Biochemist: The target is the FAS1 domain of Arabidopsis thaliana fasciclin-like arabinogalactan protein 16: NSNSVLVALLDSHYTELAELVEKALLLQTLEEAVGKHNITIFAPRNDALERNLDPLFKSFLLEPRNLKSLQSLLMFHILPKRITSPQWPSLSHHHRTLSNDHLHLTVDVNTLKVDSAEIIRPDDVIRPDGIIHGIERLL

The starting nanobody, numbered sequentially, is: QLQLVESGGGLVQAGGSMRLSCAASGSISNYLVGWHRQAPGKQRELVAAIFYESTDYDDSVKGRFTISRDNTKNTVYLQMNSLKVEDTAVYYCARLQGLYDGKNYWGQGTQVTVSS

Structure prediction before any mutation:
Amino acid sequence: NSNSVLVALLDSHYTELAELVEKALLLQTLEEAVGKHNITIFAPRNDALERNLDPLFKSFLLEPRNLKSLQSLLMFHILPKRITSPQWPSLSHHHRTLSNDHLHLTVDVNTLKVDSAEIIRPDDVIRPDGIIHGIERLL
Amino acid sequence: QLQLVESGGGLVQAGGSMRLSCAASGSISNYLVGWHRQAPGKQRELVAAIFYESTDYDDSVKGRFTISRDNTKNTVYLQMNSLKVEDTAVYYCARLQGLYDGKNYWGQGTQVTVSS
Repeated sequence: NSNSVLVALLDSHYTELAELVEKALLLQTLEEAVGKHNITIFAPRNDALERNLDPLFKSFLLEPRNLKSLQSLLMFHILPKRITSPQWPSLSHHHRTLSNDHLHLTVDVNTLKVDSAEIIRPDDVIRPDGIIHGIERLL
Repeated sequence: QLQLVESGGGLVQAGGSMRLSCAASGSISNYLVGWHRQAPGKQRELVAAIFYESTDYDDSVKGRFTISRDNTKNTVYLQMNSLKVEDTAVYYCARLQGLYDGKNYWGQGTQVTVSS
């Protein structure tokens, strides 16, 4: 579906996240998820993945035996619901991710946050089946 | 600040077993957590690490030690079986993923002494 948030992610400027999603073999899983739910993707800026991520940790995650852990980390960045930035102040704080762990969505002095990460590009990509918000660091 | 508290150390006979615990004051579920040890006169060395379902072990302990985690208790464990005198050391728990805030966090350590 060319109008999907997943196609938009692959064509986006979030090239490091897109590469990790492909290496994690998650595209089919995410296609199934958008078939059942709209989604929200919290996408770290490229520097957070390219320069700021510990190279040994990145290498560890990319080992084939650790594929499931890489998948869990990436799915932690995805909610099975579509949340726009205007909705943030009225939301409950706890939201279950596709990894089944929870994220904490808050507003701190006009700054939207997911856990400790600032939303730096709210509503950066909007599609009928999902939304991408740019965040300052990996969750 | 995140606090890590190790427990479970003590004196054990060679061939015995011991379980160490590392209780965290906050969530560690999405962080790399490791057990390190430092024997007298030696440098601190990584013994075992866990991130989500992924584990890694130093060759000297493979097959004898098992790292695990209980996310509901924010606790990481090190099950040590078939202990040897060479395993005698102070064991430290650490959150090793300094990327998010630039820091590794260490516990105070717990002494493990294996007698022959």

Structural biologist: All structures and effects on binding here are computed, not measured.

Biochemist: What does p.Asp56Asn/p.Gly98Ile do to the binder?

Structural biologist: Its Asp56, in CDR2, touches target Phe60 and forms a salt bridge with Arg65, while its Gly98, in CDR3, has no steady partner. The mutant is predicted to bind far better and becomes the running best. Asn56 keeps the Phe60 contact without the salt bridge. Ile98 rests against target Phe57 and makes a backbone hydrogen bond with target Asp54. Covering that aromatic ring plausibly helps, though neither substitution is tested alone.

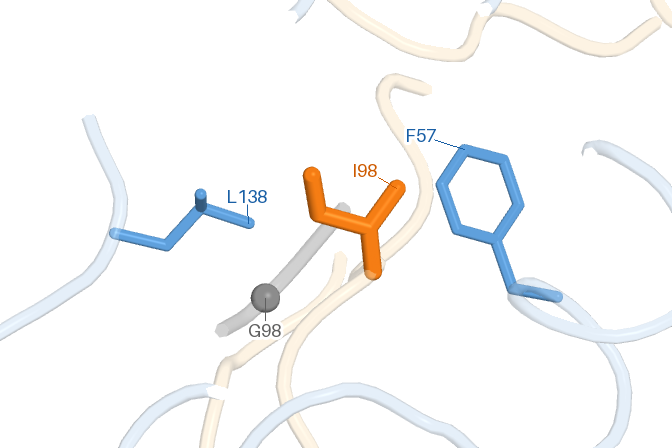
p.Gly98Ile near target Phe57 and Leu138, with the old binder overlaid on the new pose, the old residue gray, the new orange and the target blue. In every panel, a dashed line is a polar contact in that particular model; the text follows the consensus of the predictions, so the two can differ.

Biochemist: And p.Phe51Trp/p.Leu99Gly on that background?

Structural biologist: Binder Phe51, in CDR2, nestles among target Phe57, Leu61 and Leu73, and binder Leu99 meets target Asn52, Leu53 and Leu138. The pair comes out far behind in the prediction and is dropped. No reliable bound structure emerges, so I can only guess that tryptophan is too bulky or that glycine loosens CDR3.

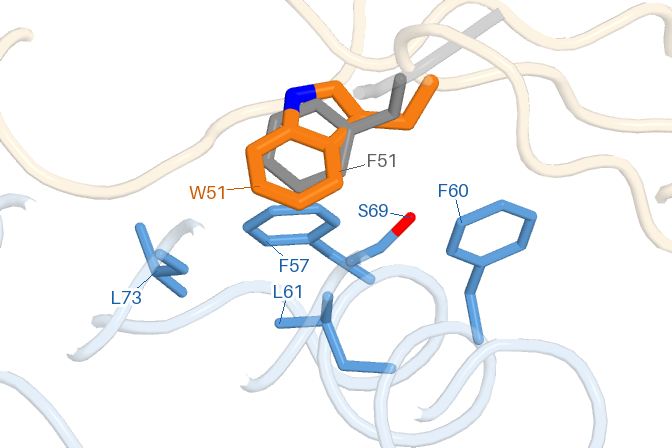
p.Phe51Trp with target Phe57, Leu61 and Leu73.

Biochemist: What about p.Asn30Gly/p.Tyr100Arg?

Structural biologist: Binder Asn30, in CDR1, touches target Phe76, and binder Tyr100 lies against target Asn52, their backbones hydrogen bonded. The change is predicted to be neutral, so the running best stays. Gly30 loses its contact, while Arg100 keeps the backbone bond and reaches target Arg51 and Pro55. Either both side chains matter little, or gains offset losses.

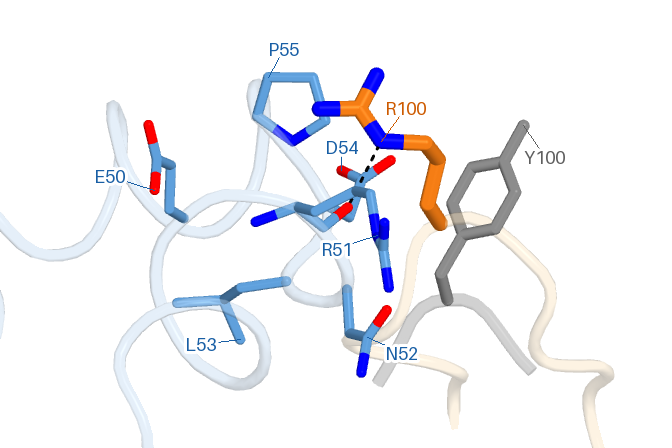
p.Tyr100Arg with target Arg51, Asn52 and Pro55.

Biochemist: How does p.Tyr52Thr/p.Ser54Thr fare in CDR2?

Structural biologist: Binder Tyr52 lies along target Ser69, Ser72 and Leu73, and binder Ser54 hydrogen bonds to target Asn66 and Ser69. Predicted affinity is far lower, and the mutant is set aside. Its placement is too uncertain to read contacts. Threonine's extra methyl may crowd position 54, or the ring at 52 may be missed.

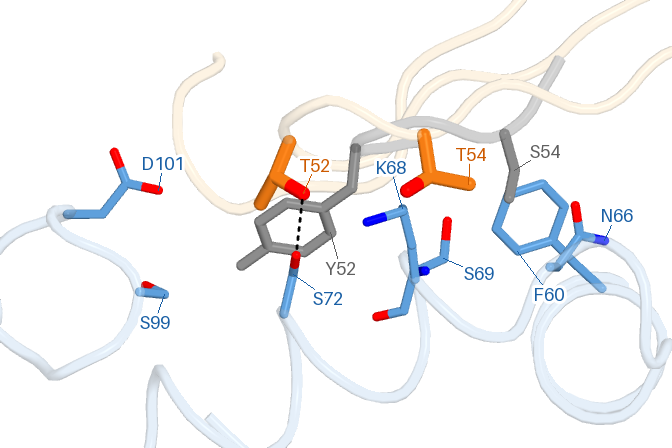
p.Tyr52Thr/p.Ser54Thr with target Asn66, Ser69 and Ser72.

Biochemist: And p.Phe51Met/p.Tyr100Asn?

Structural biologist: Binder Phe51 starts against target Phe57, Leu61 and Leu73, and binder Tyr100 against target Asn52. This mutant is predicted to bind far worse and is not kept. Met51 picks up target Phe60 but loses Leu73, while Asn100 preserves the backbone bond. Since position 100 appears to tolerate arginine, I suspect that flexible methionine fills the hydrophobic patch less well than a rigid ring.

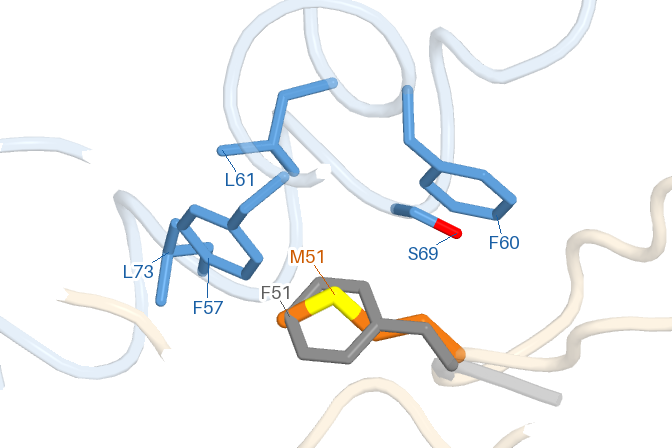
p.Phe51Met with target Phe57, Phe60, Leu61 and Leu73.

Biochemist: What happens with p.Leu32Phe/p.Gln97Arg?

Structural biologist: Binder Leu32, in CDR1, touches target Phe57, and binder Gln97, in CDR3, has no lasting contact. The pair comes out far ahead in the prediction and is carried forward. Phe32 spans target Leu56, Phe57 and Phe60, and Arg97 forms a salt bridge with target Asp54. Binder Leu46, in the framework, and Ala49 also join the hydrophobic patch. Broader nonpolar burial and charge pairing could both contribute.

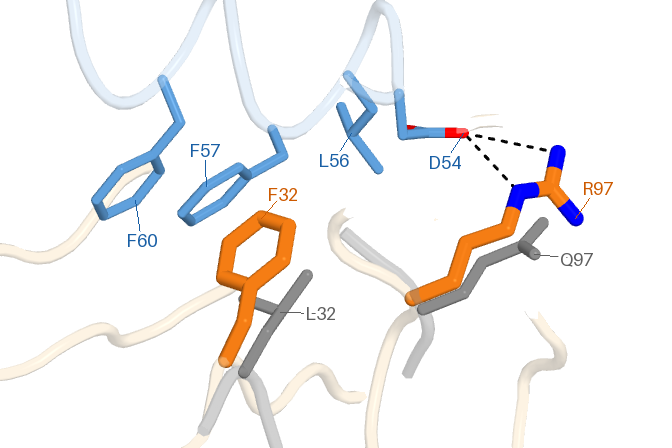
p.Leu32Phe/p.Gln97Arg with target Asp54, Leu56, Phe57 and Phe60.

Biochemist: What does p.Asn30Arg/p.Leu99Thr do?

Structural biologist: In the running best, Asn30 touches target Asp101, and Leu99 touches target Asn52. Predicted affinity is about the same, so the pair is not adopted. Arg30 contacts target Phe76 and Asp101 and pairs with Asp115, while Thr99 stays on Asn52. The new salt bridge may only repay the cost of taking its charges out of water.

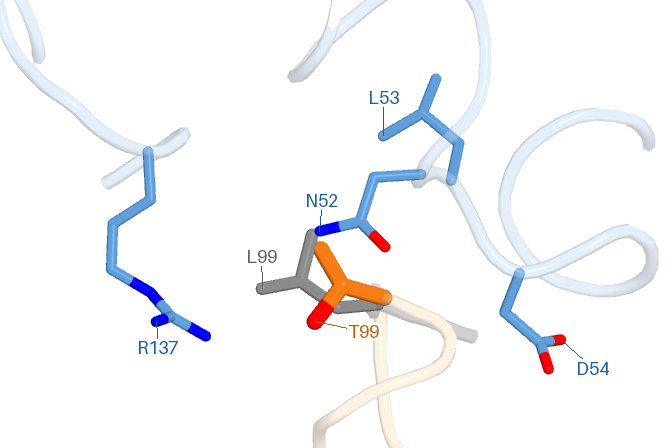
p.Leu99Thr with target Asn52, Leu53 and Asp54.

Biochemist: How about p.Phe32Ala/p.Leu99His?

Structural biologist: Binder Phe32 covers target Leu56, Phe57 and Phe60, with binder Leu99 beside target Asn52. The change is predicted to be strongly deleterious and is discarded. Ala32 retains only Phe57, His99 has no stable partner, and binder Leu46 and Ala49 lose their contacts. That suggests the ring supports a whole hydrophobic cluster, although histidine may share the blame.

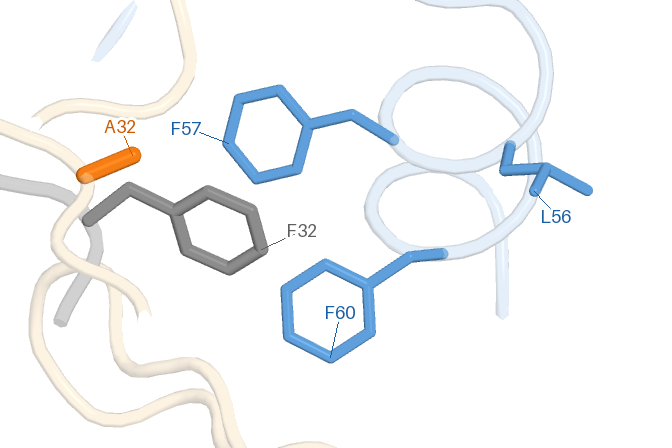
p.Phe32Ala with target Leu56, Phe57 and Phe60.

Biochemist: And p.Asn30Arg/p.Leu99Thr/p.Tyr100Arg?

Structural biologist: Binder Asn30 meets target Asp101, and binder Leu99 and Tyr100 both meet target Asn52. The mutant comes out level in the prediction, leaving the running best unchanged. Arg30 again pairs with target Asp115, and Arg100 adds target Pro55 and the backbone of Arg51. Every residue tried at binder position 100 keeps the backbone bond to Asn52, which may matter more than the side chain.

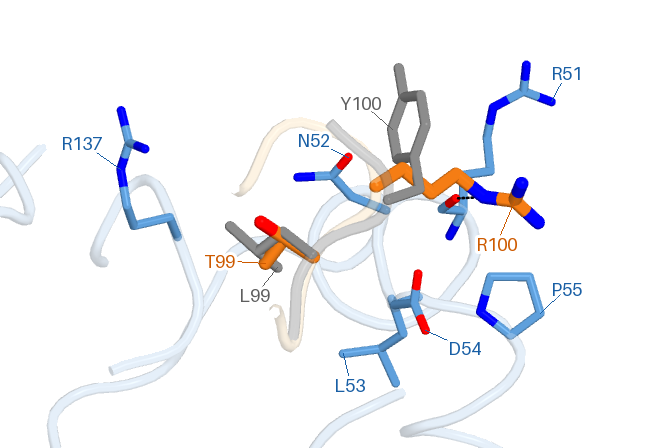
p.Leu99Thr/p.Tyr100Arg with target Arg51, Asn52 and Pro55.

Biochemist: What about p.Asn30Arg/p.Ser54Gly/p.Leu99Thr?

Structural biologist: Binder Asn30 and Leu99 start as before, while Ser54 touches target Phe60 and Asn66 and hydrogen bonds to Ser69. Predicted affinity is slightly higher, and all three substitutions enter the running best. Arg30 and Thr99 repeat their contacts, and Gly54 keeps just a backbone bond to Ser69. Nearby, binder Phe51, Tyr52 and Thr55 gain contacts with target Ser69, Ser99 and Asn66, respectively. The other two substitutions were neutral together, so glycine seems to supply the small gain, perhaps by letting CDR2 settle closer.

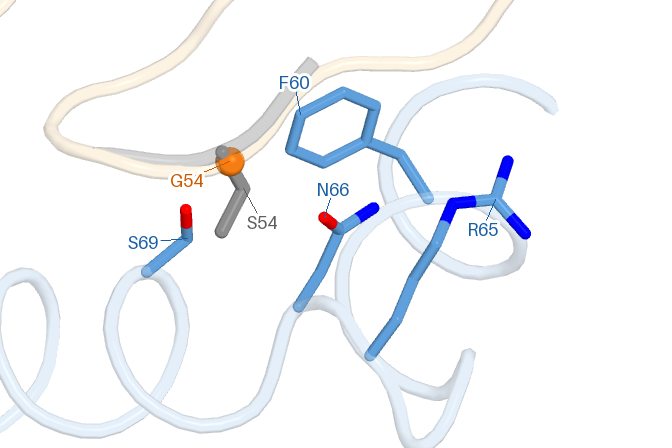
p.Ser54Gly with target Phe60, Asn66 and Ser69.

Biochemist: How does p.Phe51Thr/p.Tyr52His/p.Ile98Leu compare?

Structural biologist: Binder Phe51 sits in the hydrophobic patch, Tyr52 contacts target Ser72, Ser99 and Asp101, and binder Ile98 touches target Phe57 and Leu138. The mutant is predicted to bind far worse and is dropped. There is no dependable structure to explain why. Losing Phe51 is my main suspect, since every mutant replacing it falls far behind, though none changes it alone.

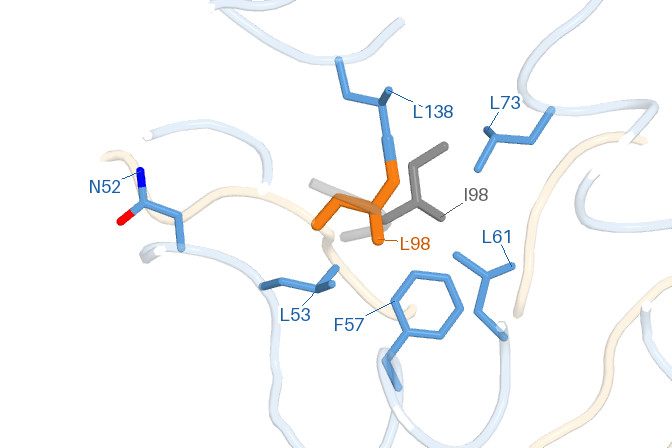
p.Ile98Leu near target Phe57 and Leu138, with the old binder overlaid on the new pose.

Biochemist: And p.Phe32Leu/p.Ile50Leu/p.Ile98Trp?

Structural biologist: Binder Phe32 and Ile98 share target Phe57, while binder Ile50, in CDR2, only grazes target Phe60. This comes out behind in the prediction, so the running best stands. Leu32 gives up target Leu56 and Phe60, Leu50 remains peripheral, and Trp98 keeps Phe57 but trades target Leu138 for Leu139. Reduced coverage from position 32 would fit the other variants there, but the accompanying substitutions could also cost something.

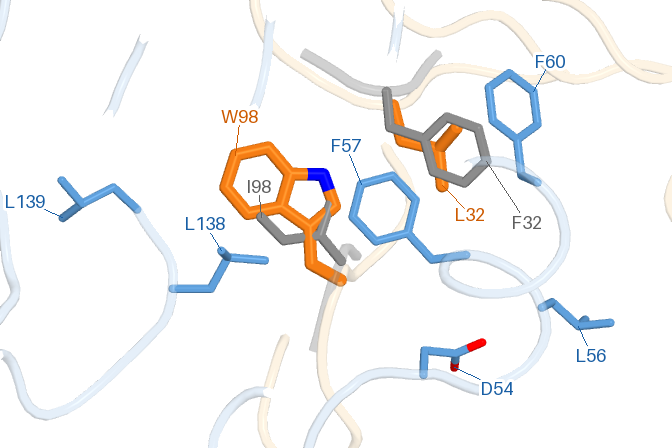
p.Phe32Leu/p.Ile98Trp with target Leu56, Phe57, Phe60 and Leu139.

Biochemist: What does p.Thr55Ser/p.Tyr57Glu do in CDR2?

Structural biologist: Binder Thr55 makes backbone hydrogen bonds with target Arg65 and Asn66, and binder Tyr57 just brushes Arg65. The pair is predicted to be neutral and is not retained. Ser55 preserves both bonds, and Glu57 hardly engages the arginine. An opposite charge probably offers little unless it is positioned to pair.

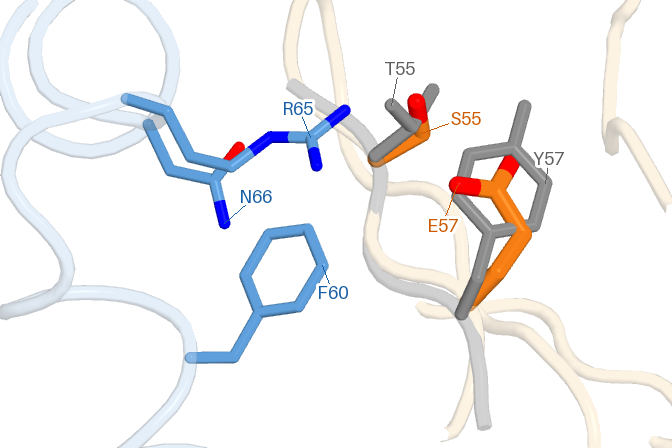
p.Thr55Ser/p.Tyr57Glu with target Phe60, Arg65 and Asn66.

Biochemist: And p.Tyr52Gln/p.Arg97Lys?

Structural biologist: Binder Tyr52 touches target Ser72 and hydrogen bonds to Ser99 and Asp101, while binder Arg97 pairs with target Asp54. Predicted affinity is essentially unchanged, and the running best stays. Gln52 hydrogen bonds to Ser72, and Lys97 keeps the salt bridge. Either positive residue apparently serves at 97, and position 52 seems not to require a ring.

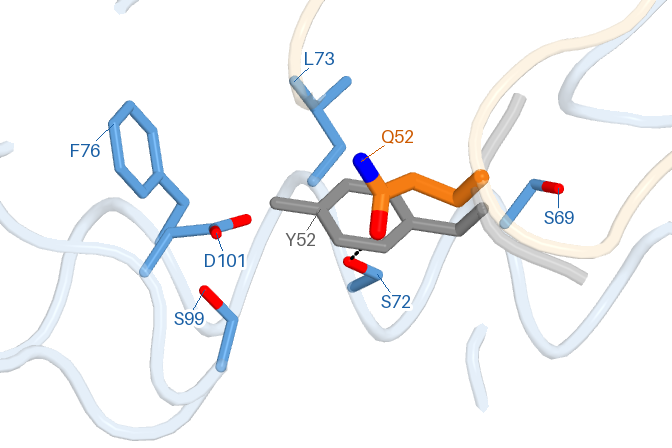
p.Tyr52Gln with target Ser72, Ser99 and Asp101.

Biochemist: Which design is best overall?

Structural biologist: It carries p.Asn30Arg/p.Leu32Phe/p.Ser54Gly/p.Asp56Asn/p.Gln97Arg/p.Gly98Ile/p.Leu99Thr and is predicted to bind far better than the start, with a confidently modelled interface: QLQLVESGGGLVQAGGSMRLSCAASGSISRYFVGWHRQAPGKQRELVAAIFYEGTNYDDSVKGRFTISRDNTKNTVYLQMNSLKVEDTAVYYCARLRITYDGKNYWGQGTQVTVSS

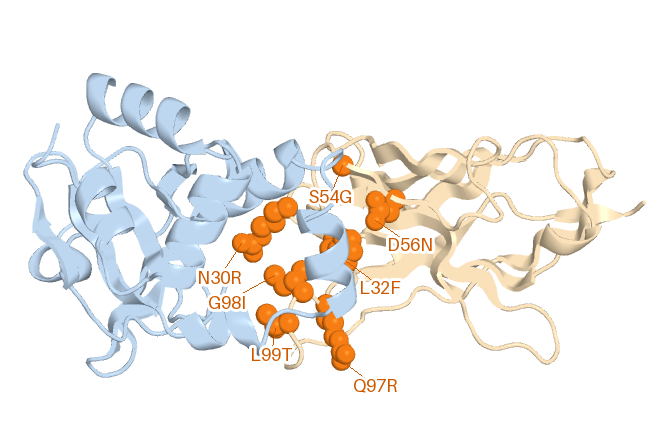
The final complex, with the target pale blue, the binder pale orange and side chains differing from the start as orange spheres.

Biochemist: So what does this target want from a binder?

Structural biologist: The predictions favor covering its helical hydrophobic patch of Leu56, Phe57, Phe60, Leu61 and Leu73 with binder Phe32, Phe51 and Ile98. Around that core, they favor a positive residue at binder position 97 facing target Asp54 and, slightly, glycine at binder position 54. Backbone hydrogen bonds from CDR2 and CDR3 line the edges, along with binder Asn56, whose own contribution is unresolved. Binder positions 30, 55, 57 and 100 look more permissive, and 52 accepts tyrosine or glutamine.

Because the substitutions come in groups, the warnings are inferences: avoid replacing binder Phe51, shrinking Phe32, or putting threonine at both 52 and 54. Extra polar contacts at the rim do not reliably raise predicted affinity.